A phenylalanine set among charged side chains marks the site examined here, a surface of β-strands and loops on a thioesterase from the Parcubacteria group. The binder is a nanobody, numbered sequentially along its chain. All structures and outcomes below are predicted by computation, and none is measured.

Target sequence: MTKPRAFQDYFPRMTCFGCGPNNRSGLKIKSFWTEDGLNVICSWKPKITHSSGMPNVLQGGIIATLIDCHSIWTAIAYDYRDENRSFGTEPMPGYVTGTFNEIRLMRPTPLDAKIVLCARVINKLRKKAIIHCELFADGVLCAKGEITAIRLEESRYIR

Starting nanobody: QVQLVESGGGLVQTGGSLRLSCAASGRTGGIIFVGWFRQAPGKEREFVSSILLNDDTPFYANSVKGRFTISRDNAKNTVYLQMNSLKAEDTAVYYCAAYKLLESFYEEPDDYQYWGQGTQVTVSS

This is the structural model for those sequences.
Amino acid sequence: MTKPRAFQDYFPRMTCFGCGPNNRSGLKIKSFWTEDGLNVICSWKPKITHSSGMPNVLQGGIIATLIDCHSIWTAIAYDYRDENRSFGTEPMPGYVTGTFNEIRLMRPTPLDAKIVLCARVINKLRKKAIIHCELFADGVLCAKGEITAIRLEESRYIR
Amino acid sequence: QVQLVESGGGLVQTGGSLRLSCAASGRTGGIIFVGWFRQAPGKEREFVSSILLNDDTPFYANSVKGRFTISRDNAKNTVYLQMNSLKAEDTAVYYCAAYKLLESFYEEPDDYQYWGQGTQVTVSS
Repeated sequence: MTKPRAFQDYFPRMTCFGCGPNNRSGLKIKSFWTEDGLNVICSWKPKITHSSGMPNVLQGGIIATLIDCHSIWTAIAYDYRDENRSFGTEPMPGYVTGTFNEIRLMRPTPLDAKIVLCARVINKLRKKAIIHCELFADGVLCAKGEITAIRLEESRYIR
Repeated sequence: QVQLVESGGGLVQTGGSLRLSCAASGRTGGIIFVGWFRQAPGKEREFVSSILLNDDTPFYANSVKGRFTISRDNAKNTVYLQMNSLKAEDTAVYYCAAYKLLESFYEEPDDYQYWGQGTQVTVSS
């Protein structure tokens, strides 16, 4: 009946390649709090067009895009919760990607798998949030990342 | 800490069925996957099945697809592995395992962090 609303769907006009609902060519990831509120999670299914050019291997830049966008939305969600604000209300926390501290591709990610990303904010210092994100294919860890997100005074997203 | 206790192993004839249970207790918040692995004598431990706790999506190794079904009870504190059409090559110690996000980027191992003691499944002809 009532499904949780994905974080991205609160901003239906956004056009980001990785996460924008209003980008016909985009990946359109959908991110949610887990039921226990301890992590932020996304499930995503690759298409043949996301190929690395190797048999049944997801392109590494697509993996980086997934980790990037899911991590930024994780920072946004933490700030809404920490500020006791309903998701989607203005002002939107204006996180942008500051640094890919590291992204590690640990094993080939199958193109024919269901991808799950799970992330949490592991540290915050003034305007920075550090996000730890892990990417699984059919339940197997294939990649991980640590992302520094920078909160601007005002969001610059067209929404 | 998470404690995992398996039950349901035993001796069964080829073509038979068994249901394994895995009860999780302790600090279970944050678990993303619960899964089953198995290890036959002289072989490396291998993935059998897992379930994503967020939406109960199951995953299976190719060798067990169509024969094994992973599920979870309504209380969501027990995970089951229904094993049908058992073959001699299914003989192994079966382990329940649980996965939480690593504490930091630099932690090892890359495997599930919490393991039960294992339950023996023996399939005789």

The nanobody's CDR1 lies by target Asp36, Cys118 and Phe136, and CDR2 meets target Lys114. CDR3 runs across the strands bearing target Arg120, Glu134 and Lys144. Every replacement is made in the nanobody and compared with the current lead, initially the starting design.

## Variant 1: position 105

Phe105→Val leaves predicted binding about the same. In CDR3, phenylalanine lies against target Glu102, Arg104 and Lys144 through Glu146, whereas valine holds no lasting contact. New interactions elsewhere, including a salt bridge from binder Asp111 to target Arg107, may compensate. The starting design remains the lead.

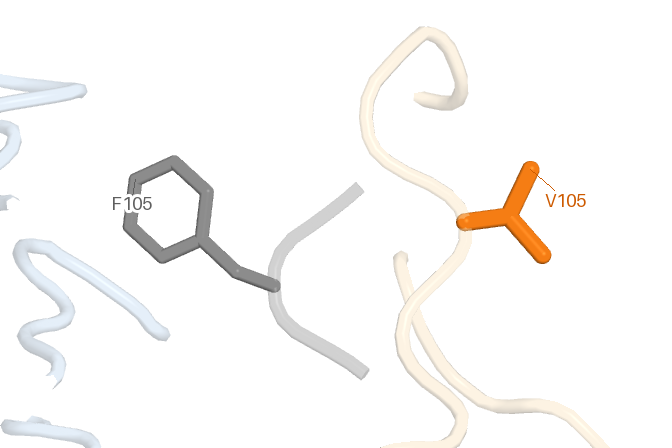
Phe105→Val, with the old binder overlaid on the new pose and no target residue near enough to draw; close-ups show old side chains in gray, new ones in orange and the target in blue. The close-ups each come from a single predicted structure, whose polar contacts are dashed; the text goes by what most predictions agree on, which may be fewer bonds.

## Variant 2: positions 33 and 107

Phe33→Glu with Glu107→Ala is predicted to impair binding severely, and no reliable pose emerges. In the lead, Phe33 of CDR1 covers target Val116, Phe136 and Gly139, while Glu107 of CDR3 only grazes target Lys144. A charge on that nonpolar patch is the likelier cause, though the pairing prevents certainty. Both are discarded.

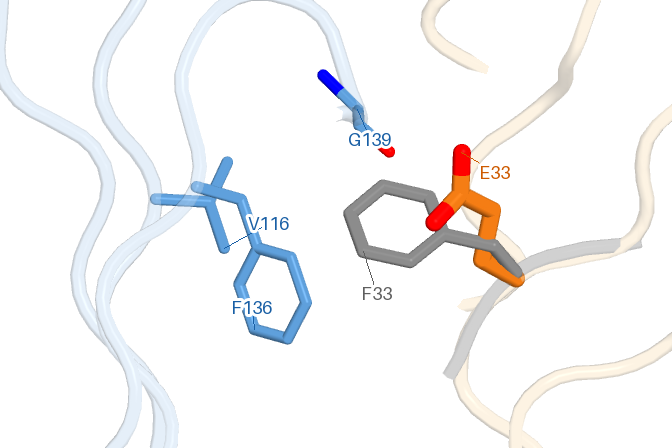
Phe33→Glu, overlaid on the earlier pose, with target Val116, Phe136 and Gly139.

## Variant 3: position 99

Tyr99→Arg is computed to be favorable. The CDR3 tyrosine hydrogen-bonds to target Glu134 and rests on target Phe136. Arginine keeps the Phe136 contact and forms a salt bridge with Glu134, while binder Ile32 also reaches Phe136. A long, positive side chain plausibly suits this pairing of acid and aromatic ring. This variant becomes the current lead.

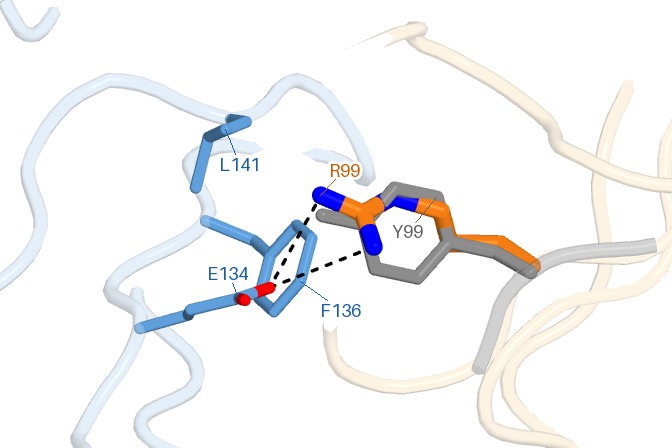
Tyr99→Arg beside target Glu134, Phe136 and Leu141.

## Variant 4: position 101

Leu101→Tyr is expected to reduce affinity sharply. The CDR3 leucine sits on target Cys118, Ala119 and Glu134. Tyrosine reaches further, to target Asn39, Arg120 and His132, but the binder loses its backbone hydrogen bonds to Arg120 and its salt bridge to target Lys114. The ring may be too bulky for the loop to seat as before, and leucine stays.

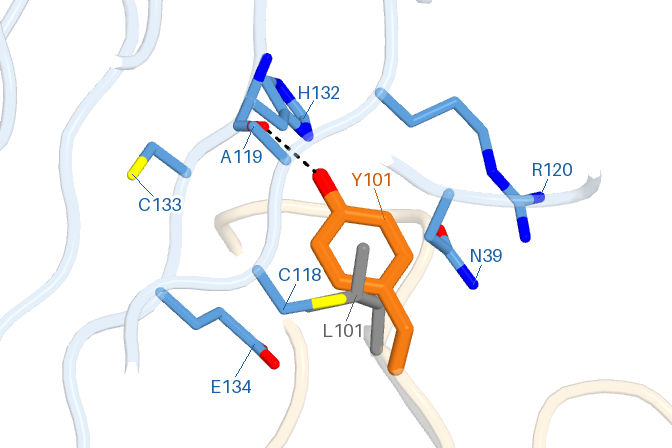
Leu101→Tyr among target Asn39, Cys118, Arg120, His132 and Glu134.

## Variant 5: position 30

Gly30→Glu is far inferior by the score and yields no dependable complex. The CDR1 glycine makes a backbone hydrogen bond to target Asp36. Glutamate would bring a like charge near that aspartate and restrict the backbone, either of which could explain the result. Glycine is retained.

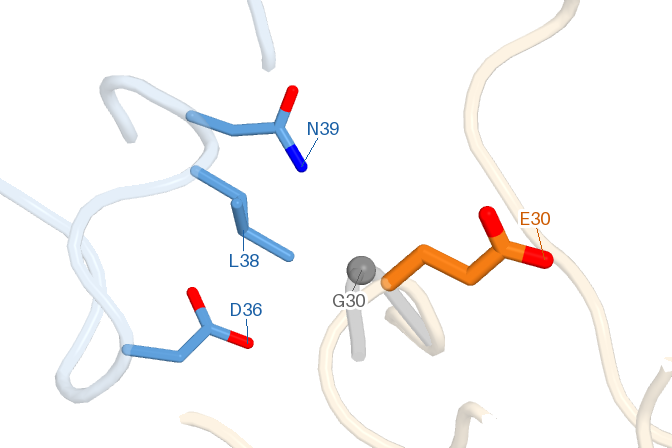
Gly30→Glu near target Asp36, Leu38 and Asn39.

## Variant 6: positions 59 and 105

Together, Phe59→Lys and Phe105→Tyr are predicted to impair binding. In CDR2, lysine gives up the ring's packing on target Lys114 and forms a salt bridge with target Asp138. Tyr105 adds hydrogen bonds to target Glu102 and Arg104 but leaves target Glu146. The new polar contacts may not repay the lost packing, and neither replacement is kept.

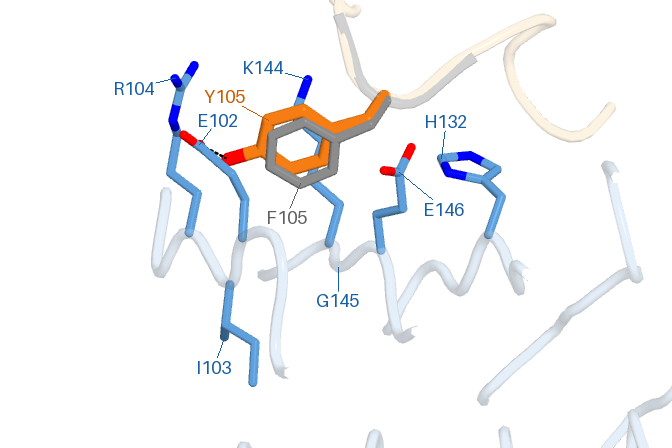
Phe105→Tyr with target Glu102, Arg104, Lys144 and Glu146.

## Variant 7: positions 101 and 104

Leu101→Asn with Ser104→Met is computed to be highly unfavorable, with no trustworthy pose. Asparagine puts a polar amide where leucine covers target Cys118 and Ala119. Methionine enlarges a CDR3 residue that only brushes target Arg120 and His132. Either change could be responsible, and the lead stands.

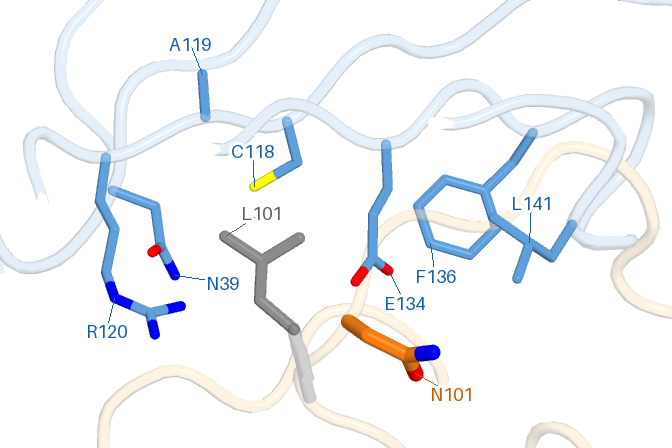
Leu101→Asn, overlaid on the earlier pose, near target Cys118, Ala119 and Glu134.

## Variant 8: positions 101 and 105

Leu101→Phe and Phe105→Leu are jointly expected to reduce affinity greatly. Phe101 spreads onto target Arg120 and His132, and binder Leu102 loses its packing on target Glu134. Leu105 touches fewer residues than the ring and lacks its backbone bond to target Lys144. The resemblance to Tyr101 points toward crowding at 101, without isolating it. The pair is dropped.

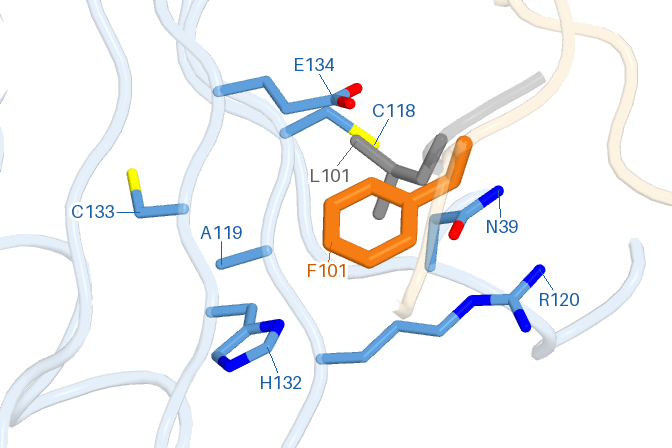
Leu101→Phe against target Cys118, Ala119, Arg120, His132 and Glu134.

## Variant 9: positions 32 and 57

Ile32→Phe with Thr57→Lys is much inferior by the score, and the binder cannot be placed with confidence. Ile32 of CDR1 fits against target Cys118 and Phe136, where a ring may lack room. Thr57 of CDR2 hydrogen-bonds to target Lys114, which another lysine could repel. Neither replacement goes forward.

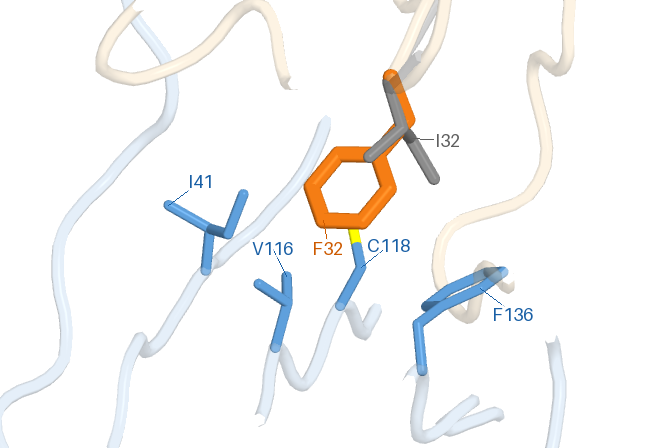
Ile32→Phe, overlaid on the earlier pose, with target Ile41, Val116, Cys118 and Phe136.

## Variant 10: positions 107 and 109

Glu107→Asp with Pro109→Asn is predicted to improve binding. Binder residue 107 goes from grazing target Lys144 to making a backbone hydrogen bond with it. Asn109 gives up proline's contact with target Met106, but binder Asp110 now packs there and pairs with target Arg107. This end of CDR3 seems to settle more favorably, even though binder Arg99 loses its salt bridge. Both replacements enter the current lead.

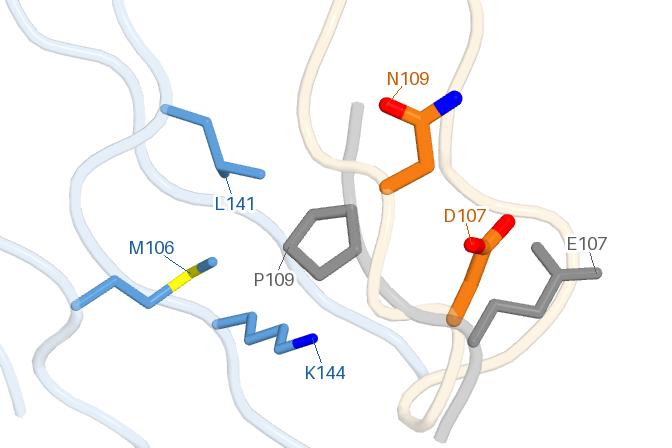
Glu107→Asp and Pro109→Asn with target Met106, Leu141 and Lys144.

## Variant 11: positions 57 and 59

With Thr57→Arg and Phe59→Lys, expected affinity is essentially unchanged. Arg57 hydrogen-bonds to target Ser43 but places a positive charge beside target Lys114, whose salt bridge with binder Asp55 disappears. Lys59 again pairs with target Asp138. Gains and losses may cancel, and the lead is unchanged.

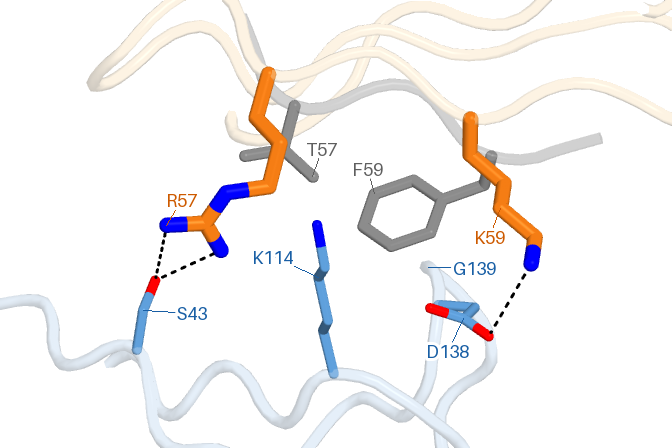
Thr57→Arg and Phe59→Lys near target Ser43, Lys114 and Asp138.

## Variant 12: position 55

Asp55→Thr is computed to be roughly neutral. The CDR2 salt bridge to target Lys114 vanishes, as does the hydrogen bond from binder Thr57 to the same lysine. These polar links apparently contribute little, perhaps because water competes for them. The lead keeps aspartate.

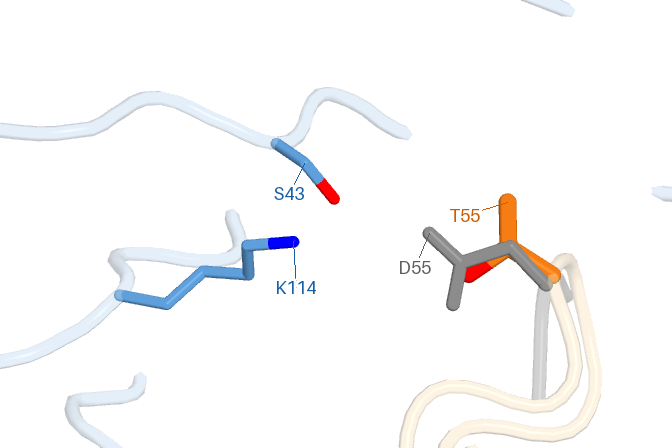
Asp55→Thr beside target Ser43 and Lys114.

## Variant 13: positions 105 and 108

Phe105→Val with Glu108→Leu is superior by the score. This time valine stays on target Glu102 and Lys144 through Glu146, keeping the backbone bond to Lys144. Leu108 has no persistent contact, and the glutamate it replaces only skims target Arg104. Binder Tyr106 gains packing on target Glu102, while binder Gly30 and Leu102 add backbone bonds to target Asn39 and His132, respectively.

Valine alone is neutral in the starting design, so the gain may depend on Leu108 or on the intervening replacements. The pair joins the current lead.

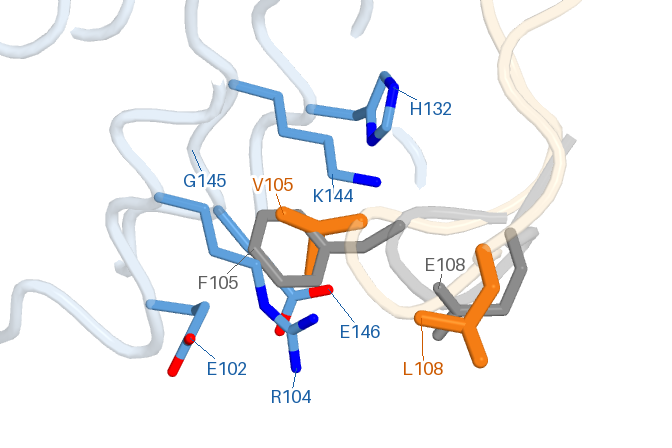
Phe105→Val and Glu108→Leu with target Glu102, Arg104, Lys144 and Glu146.

## Variant 14: positions 57 and 107

Thr57→Tyr with Asp107→Pro is predicted to impair binding markedly. Tyr57 trades a hydrogen bond to target Lys114 for packing, and Pro107 retains the backbone bond to target Lys144. Binder Leu101 and Leu102 both lose contact with target His132, although Arg99 regains its salt bridge. Proline may distort CDR3, but the contacts do not clearly explain so large a decline. Both are set aside.

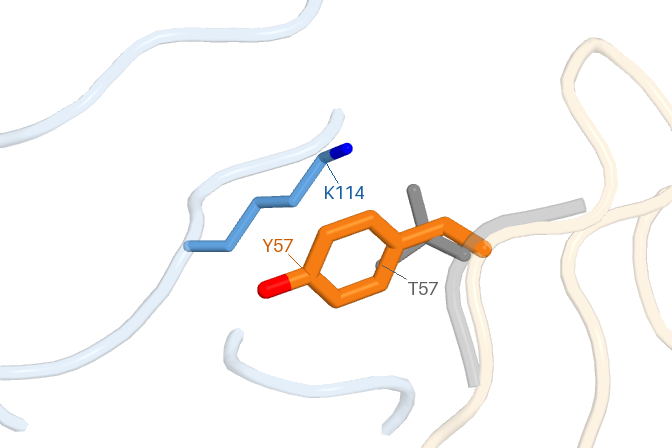
Thr57→Tyr beside target Lys114.

## Variant 15: positions 102 and 105

Leu102→Gly with Val105→Phe is expected to reduce affinity. Glycine keeps a backbone bond to target Glu134 but has no side chain to pack there. The restored Phe105 reaches target Arg104, while the contacts that binder Gly30 and Tyr106 gained in variant 13 are lost. Reduced packing and a looser loop may both contribute. Neither replacement is adopted.

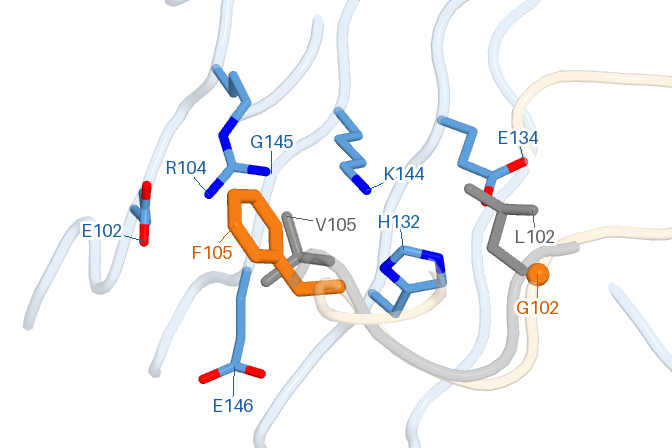
Leu102→Gly and Val105→Phe with target Glu102, Arg104, His132, Glu134 and Lys144.

## The resulting design

Variant 13 is the best overall, carrying Tyr99→Arg, Phe105→Val, Glu107→Asp, Glu108→Leu and Pro109→Asn. It is far superior to the start by the score, and its interface is predicted with confidence.

Final nanobody: QVQLVESGGGLVQTGGSLRLSCAASGRTGGIIFVGWFRQAPGKEREFVSSILLNDDTPFYANSVKGRFTISRDNAKNTVYLQMNSLKAEDTAVYYCAARKLLESVYDLNDDYQYWGQGTQVTVSS

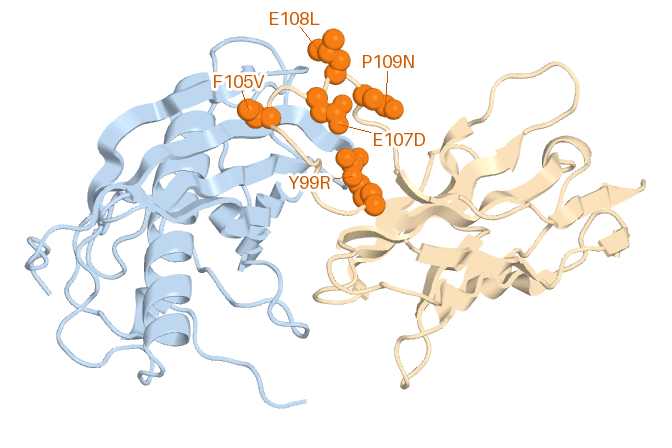
The final complex, with the target pale blue, the binder pale orange and side chains that differ from the start as orange spheres.

The predictions favor nonpolar cover over target Cys118 and Phe136, supplied by binder Ile32, Phe33 and a compact aliphatic Leu101. They prefer arginine to tyrosine at binder position 99, although its salt bridge to target Glu134 is absent from the final model. CDR3 is anchored by backbone bonds from Leu102 to target His132 and Glu134, and from Val105 and Asp107 to target Lys144. Valine suffices at 105, and the acidic Asp110 complements target Arg107. The CDR2 polar links to target Lys114 appear more dispensable.

The clearest replacements to avoid are glutamate at binder position 30, where glycine fits beside target Asp36, and tyrosine at 101. Paired replacements also caution against a charge at 33, a ring at 32, phenylalanine or asparagine at 101, glycine at 102 and proline at 107.